The target is a TlpA family protein disulfide reductase from Eubacteriales, a relative of thioredoxin. The sequence used here may be a single domain of the protein.

Target sequence: MAPDFTLEDLDGNKVSLSDYRGKIVFLNFWATWCIYCVQEMPDLESANRKLAEVGDAVIVTVNQMEDRDTVRKFMEDNKLTLPVLMDFTGEVNYIYGAVGIPLTYVIDKDGSVYGRIPGRTNEETILKIAEALRNGNDDTENADDR

Starting design, a minibinder of 77 residues: QLSPAEEVAKAMAEAYGADKYEYYEEEENDQPALVVRLFKGDEVIEFAVFMGGDEDDPEYMEKLLKFVRFYARKEAQ

Predicted starting complex, target first:
């Protein structure tokens, strides 16, 4: 099971990982100073829009120890709309072993860890994983009918 | 003056309480990474730190060092 946590988003709202139960979560750890994190952001943005069209998966990002104004300006300047959770203390980054970033955890609808993607990822990889999990979940539901 | 890689390794070693440290650079998934080994007694622990910023930028190095010290300190607990 992925460790639960509660962080504030850019607007100060409290968000917990468990709030996403029922959705596949791609939990991405990043910082504005991380070149490879920045390089993957357009793919993450595009992937998340496509995931939202289906409605069963979401990309949620966790920022490593930066202040809200720095991250907000970065998101605005780069026209990014990804959800951002603020790990001001670094505790959630630590719990997830995110000293090497970017790092993406793949968390299934029940909160279990399906896998992780160390380093830079891309839209194709995210969409393929979401499709694979989506089909596996559908097979499980259909298997109950058999 | 220490290289950026050695600054990171030394900061981690000090925060961890290591007797000695080693470091080397490698590529992991086409991303350069700094591997830091920390020795304490008979124990060895290894970290991969992705050095993904401008090492000549003091603000970048400050943020990176702050986090790696925090991380190493947590591991020592």

The site runs from target Trp33, Ile35 and Tyr36, across the loops bearing Gly97 to Pro102 and Pro118 to Arg120, to a patch formed by Gln64, Met65 and Gly90 to Tyr94. All structures and all effects on binding described here come from computational prediction, and none has been measured in an experiment.

The starting design lays its second helix across this surface. Binder Tyr60 and Lys63 rest on target Trp33, while binder Phe67, Phe70, Tyr71, Lys74 and Glu75 cover the region around target Tyr94 and Val99. Phe50, on the binder's third strand, lies against target Gly100 and Ile101. Binder Asn29, Gln31 and Gly52 hydrogen-bond to the target backbone at Pro118, Ile101 and Ile35, respectively. Each mutant is compared with the parent sequence, meaning the best design up to that point.

Y71D, in the binder's second helix, makes predicted binding weaker. Tyr71 lies against target Tyr94, Gly97 and Val99, and with aspartate in its place the binder cannot be positioned reliably. A short, charged side chain is probably a poor replacement for a ring on this largely nonpolar patch, and Tyr71 stays.

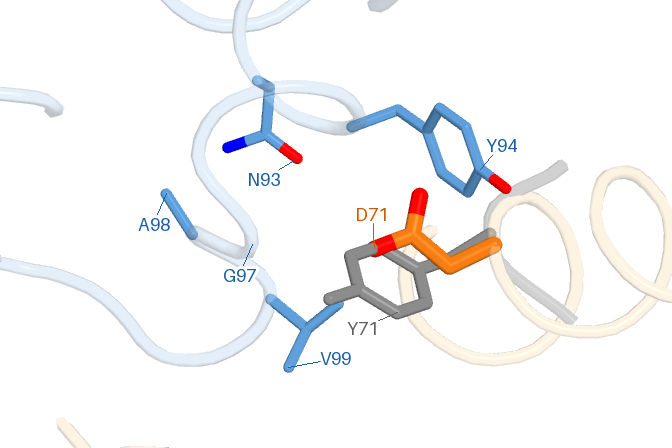
Y71D beside target Tyr94, Gly97 and Val99, with the old side chain in gray, the new one in orange and target residues in blue. Here and below, any dashes link polar atoms that lie close in one sampled model; a bond that most other predictions lack is treated as absent in the text.

With A48N, on the third strand, computed binding is essentially unchanged. Alanine and asparagine both only graze target Val99 and Gly100, so the amide seems to find nothing useful. Elsewhere, a salt bridge between binder Lys63 and target Glu66 disappears. The substitution is not kept.

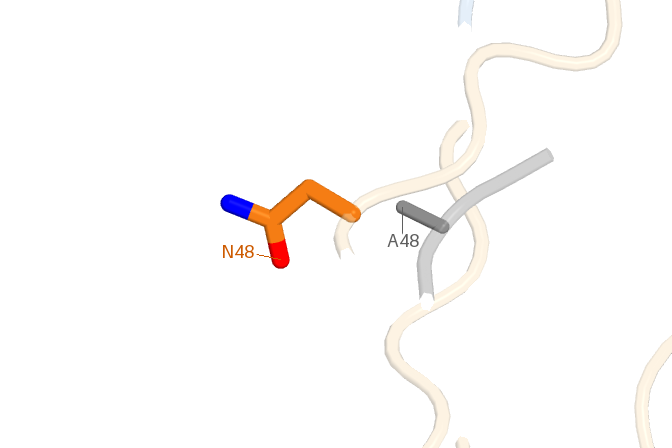
A48N on the binder, with no target residue near enough to be drawn.

The helix mutant F70Y scores about level with the parent sequence. Phe70 touches target Gly90, Glu91 and Tyr94. Tyrosine keeps the first two but leaves Tyr94, and binder Lys74 loses its salt bridge to target Glu91. The added hydroxyl brings no evident benefit, so Phe70 remains.

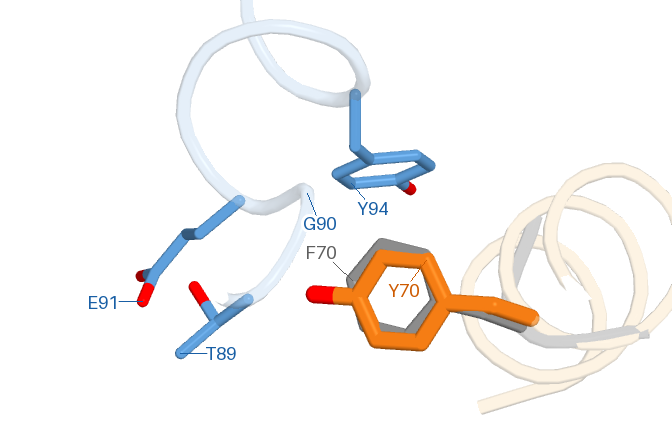
F70Y with target Thr89, Gly90, Glu91 and Tyr94.

Y71F leaves predicted binding about where it was. Phenylalanine covers target Tyr94, Gly97 and Val99 just as tyrosine does, which suggests that the ring does the work here and the hydroxyl is dispensable. The parent sequence is retained.

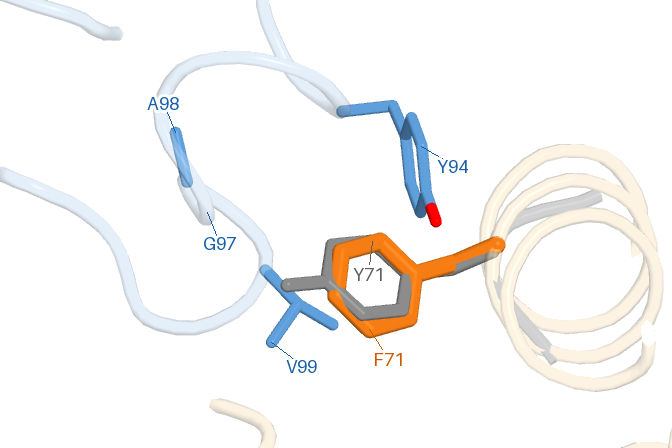
Y71F with target Tyr94, Gly97, Ala98 and Val99.

K74F, a turn further along the helix, sends computed binding sharply down. Lys74 forms a salt bridge with target Glu91 and leans on target Tyr94, whereas the mutant has no dependable placement on the target. Phenylalanine cannot pair with a carboxylate, a plausible reason for the drop, and it is discarded.

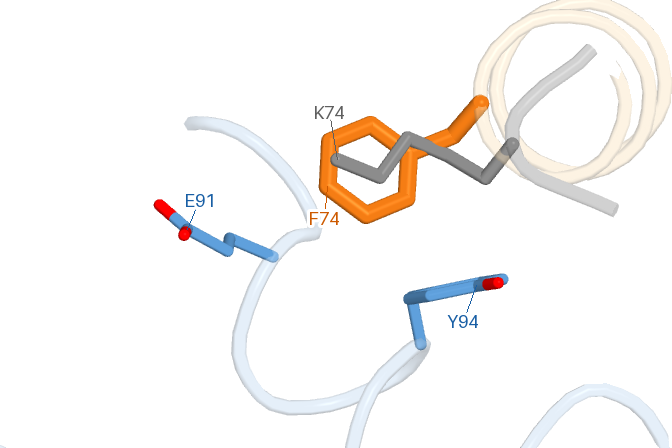
K74F next to target Glu91 and Tyr94.

At the same position, K74Y ranks lower than the parent sequence. Again the modelled complex is too uncertain for new contacts to be read. A hydroxyl on the ring apparently does not substitute for the flexible, positively charged side chain facing target Glu91, so Lys74 stays.

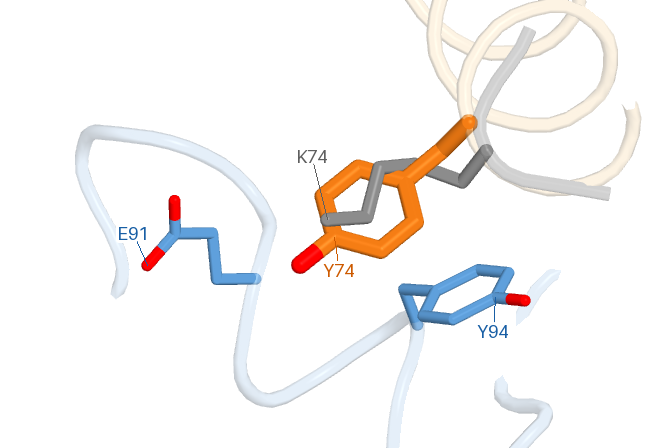
K74Y next to target Glu91 and Tyr94.

E75G, near the end of the helix, makes little difference to predicted binding. Glu75 both hydrogen-bonds to and rests against target Tyr94, which glycine hardly reaches. Binder Phe70 gains contact with target Met65, while binder Phe67 loses target Asn93 and Ala98, and the bridge from binder Lys63 to target Glu66 goes. The Glu75 contacts thus appear expendable, though the mutant is not carried forward.

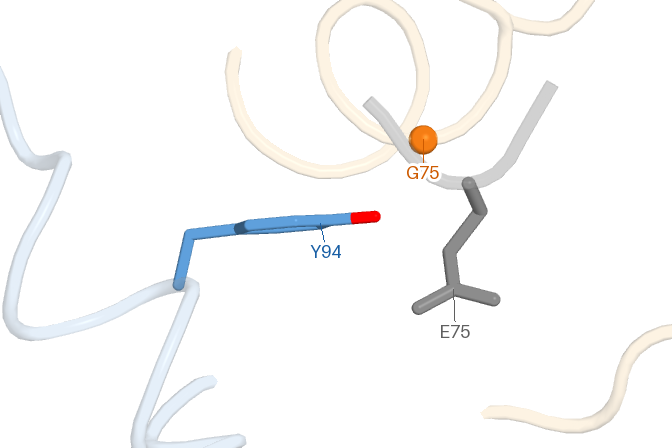
E75G beside target Tyr94.

With F50L, on the third strand, computed binding goes up. Leucine touches target Gly100 and Ile101 as phenylalanine did, and binder Lys63 loses its salt bridge to target Glu66. These contacts do not explain the gain, although a smaller side chain may settle more easily against a glycine-bearing loop. This mutant becomes the parent sequence.

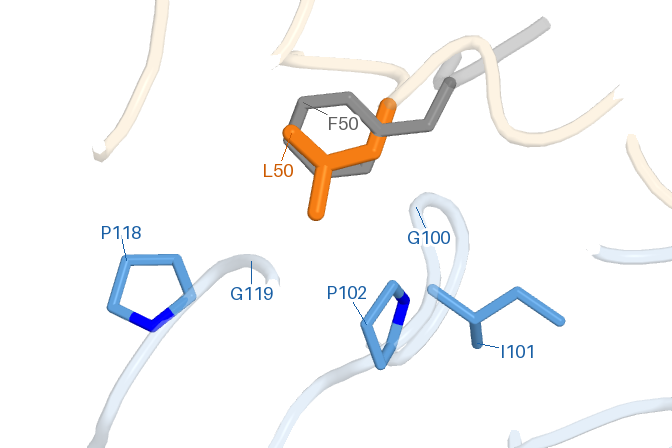
F50L among target Gly100, Ile101, Pro102, Pro118 and Gly119.

The substitution L64Q, in the second helix, scores above the parent sequence. Binder Leu64 has no consistent contact with the target, but glutamine reaches target Trp33. Its flat, polar amide may suit a partly exposed place beside the indole ring. A hydrogen bond that the parent sequence makes from binder Gln31 to the backbone of target Arg120 is lost. L64Q is carried forward with F50L.

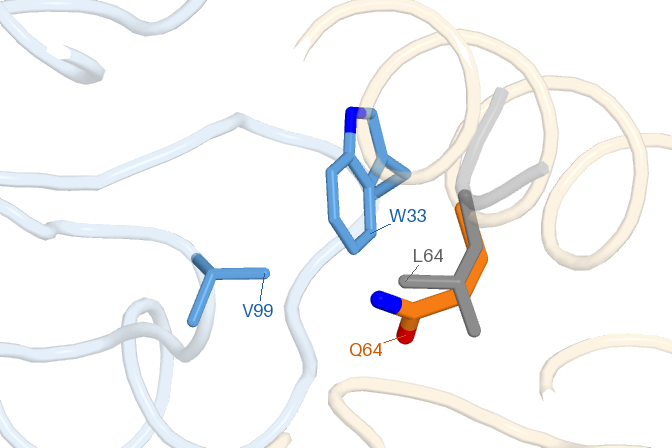
L64Q with target Trp33 and Val99.

Y71L on this background makes predicted binding much weaker. Leucine still meets target Tyr94 and Val99 but no longer reaches Gly97, and binder Glu75 stops resting on target Tyr94. Nonpolar character alone seems insufficient, and the patch probably needs the length and flat face of a ring. Tyr71 is kept.

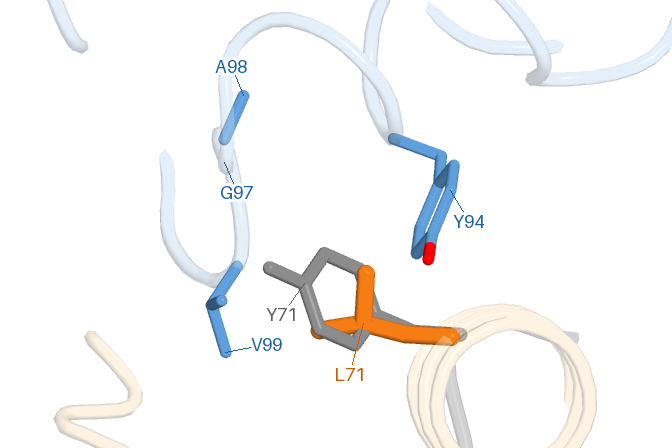
Y71L with target Tyr94, Gly97, Ala98 and Val99.

The mutant Y60H, early in the second helix, ranks higher than the parent sequence. Both rings lie against target Trp33, so no new partner accounts for the difference. The smaller imidazole may simply fit better beside the indole. Y60H joins F50L and L64Q in the parent sequence.

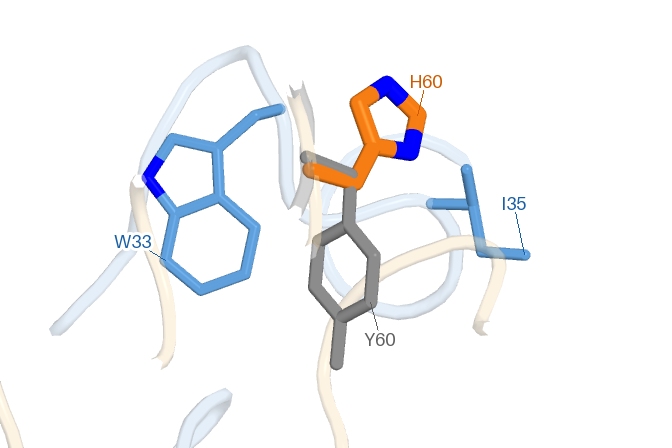
Y60H beside target Trp33 and Ile35.

L50F, which restores the starting residue, scores far below the parent sequence. Phenylalanine keeps target Gly100 and Ile101 and adds Gly119, and binder Gln31 regains its hydrogen bond to the backbone of target Arg120. However, binder Val49 comes away from target Val99. The bulkier ring may keep the strand from seating well despite the added contacts, in agreement with F50L. Leu50 stays.

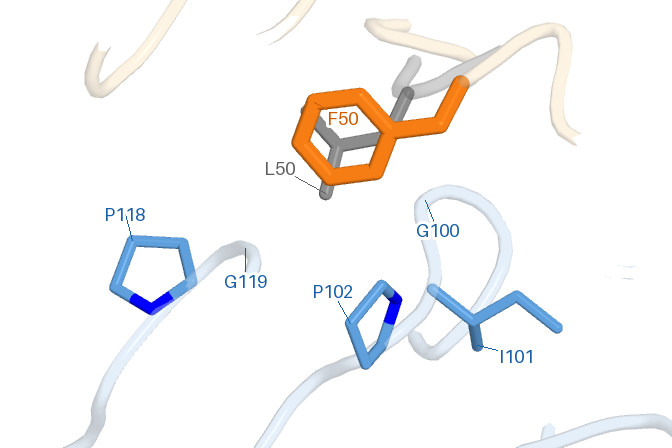
L50F among target Gly100, Ile101, Pro102, Pro118 and Gly119.

For L34V, on the binder's second strand, predicted binding is stronger. Neither leucine nor valine makes lasting contact with the target, but binder Asn29 gains a hydrogen bond to the backbone of target Arg120. The effect is presumably indirect, perhaps a change in the binder's own packing that shifts the Asn29 loop. L34V is added to the parent sequence.

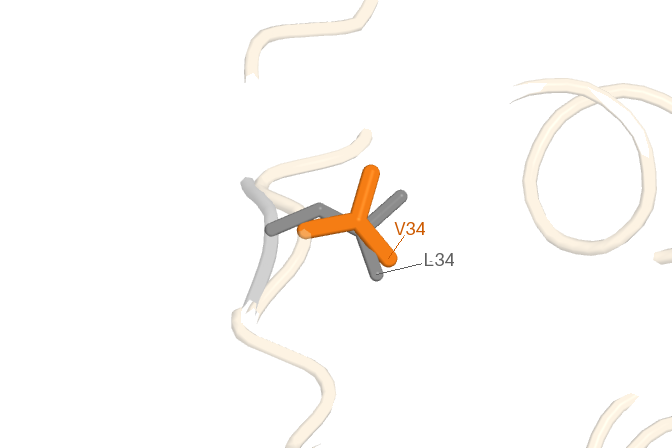
L34V on the binder, with no target residue close enough to appear.

K74R holds computed binding roughly steady. Arginine reproduces both the salt bridge to target Glu91 and the contact with target Tyr94. Set beside the aromatic mutants at this position, this points to a long, positively charged side chain as the useful feature. The parent sequence keeps lysine.

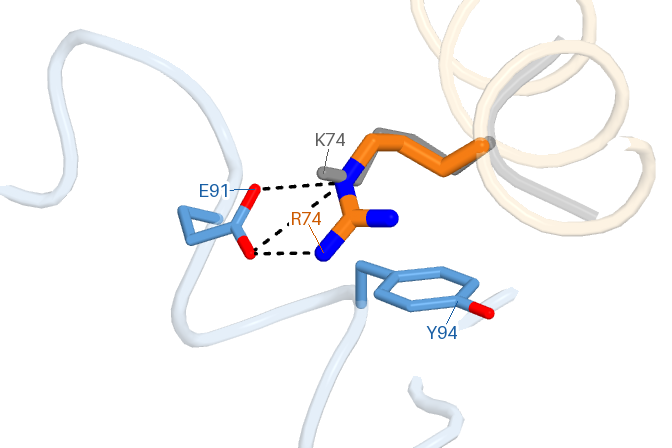
K74R next to target Glu91 and Tyr94.

F67W, in the middle of the second helix, ranks about even with the parent sequence. Phe67 sits among target Gln64, Met65, Asn93, Ala98 and Val99. Tryptophan keeps these, extends to target Gly90 and Tyr94, and hydrogen-bonds to the backbone of target Ala98 and Val99. Binder Asn29 meanwhile loses its bond to the backbone of target Arg120, which may offset the additions. The substitution is not adopted.

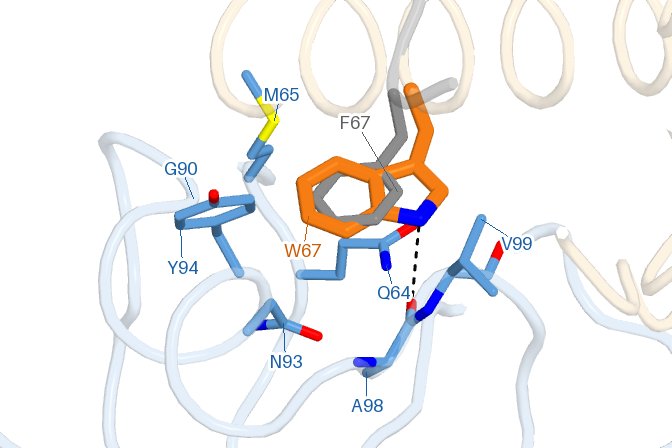
F67W surrounded by target Gln64, Met65, Gly90, Asn93, Tyr94, Ala98 and Val99.

With F67L, computed binding goes down. Leucine only brushes target Gln64, Asn93, Ala98 and Val99 and misses Met65, and binder Asn29 loses its hydrogen bonds with target Arg120. Leucine is probably too small to fill a hollow that either aromatic residue can occupy, so Phe67 remains.

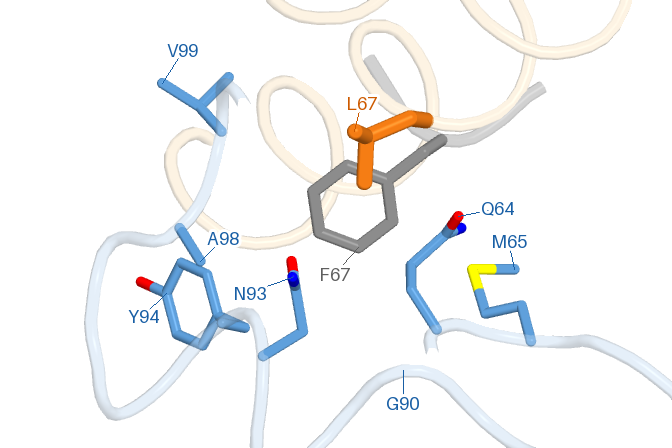
F67L surrounded by target Gln64, Met65, Gly90, Asn93, Tyr94, Ala98 and Val99.

Y71L, now in a parent sequence that also carries Y60H and L34V, ranks far lower. As before, leucine retains target Tyr94 and Val99 but loses Gly97, and this time the bond from binder Asn29 to the backbone of target Arg120 also goes. The apparent need for a ring persists despite the changes elsewhere, and Tyr71 is retained.

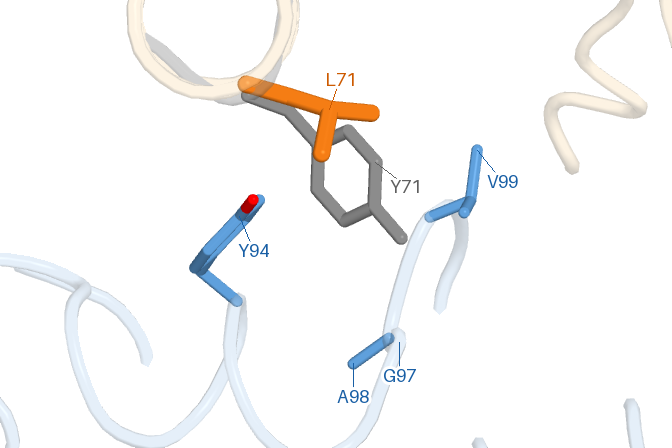
Y71L facing target Tyr94, Gly97, Ala98 and Val99.

The best design overall carries L34V, F50L, Y60H and L64Q. Its predicted binding is far stronger than that of the starting design, and its interface is modelled with confidence.

Final sequence: QLSPAEEVAKAMAEAYGADKYEYYEEEENDQPAVVVRLFKGDEVIEFAVLMGGDEDDPEHMEKQLKFVRFYARKEAQ

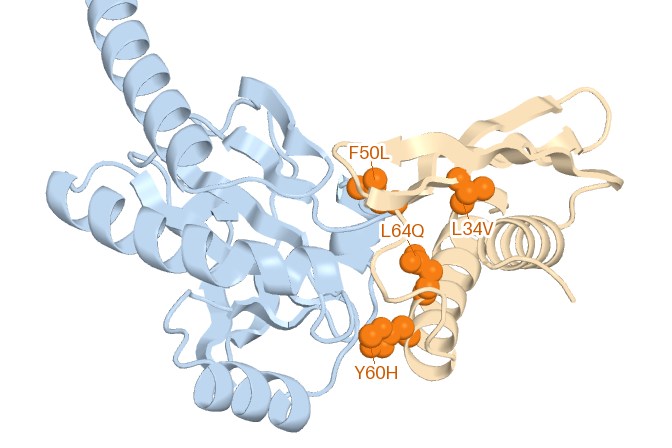
The whole final complex, with the target in pale blue, the binder in pale orange and the side chains that differ from the start as orange spheres.

Against this target, the predictions favor a helix that presents two aromatic side chains and a positive charge. Binder position 67 takes phenylalanine or tryptophan between target Met65 and Val99, position 71 takes tyrosine or phenylalanine across target Tyr94, Gly97 and Val99, and position 74 takes lysine or arginine opposite target Glu91. Around target Trp33, histidine at binder position 60 and glutamine at 64 are preferred to the starting tyrosine and leucine.

On the binder's strands, the predictions favor leucine at position 50, against target Gly100, Ile101 and Pro118, and valine at 34, away from direct contact. The modelled interface is completed by hydrogen bonds from binder Asn29, Gln31 and Gly52 to the target backbone at Arg120, Ile101 and Ile35, with binder Gln31 and Pro32 resting on target Tyr36. Binder positions 48, 70 and 75 each tolerate the one substitution tried, without gain.

The choices to avoid, because computed binding falls, are leucine at binder position 67, leucine or aspartate at 71, phenylalanine or tyrosine in place of the charge at 74, and phenylalanine at 50.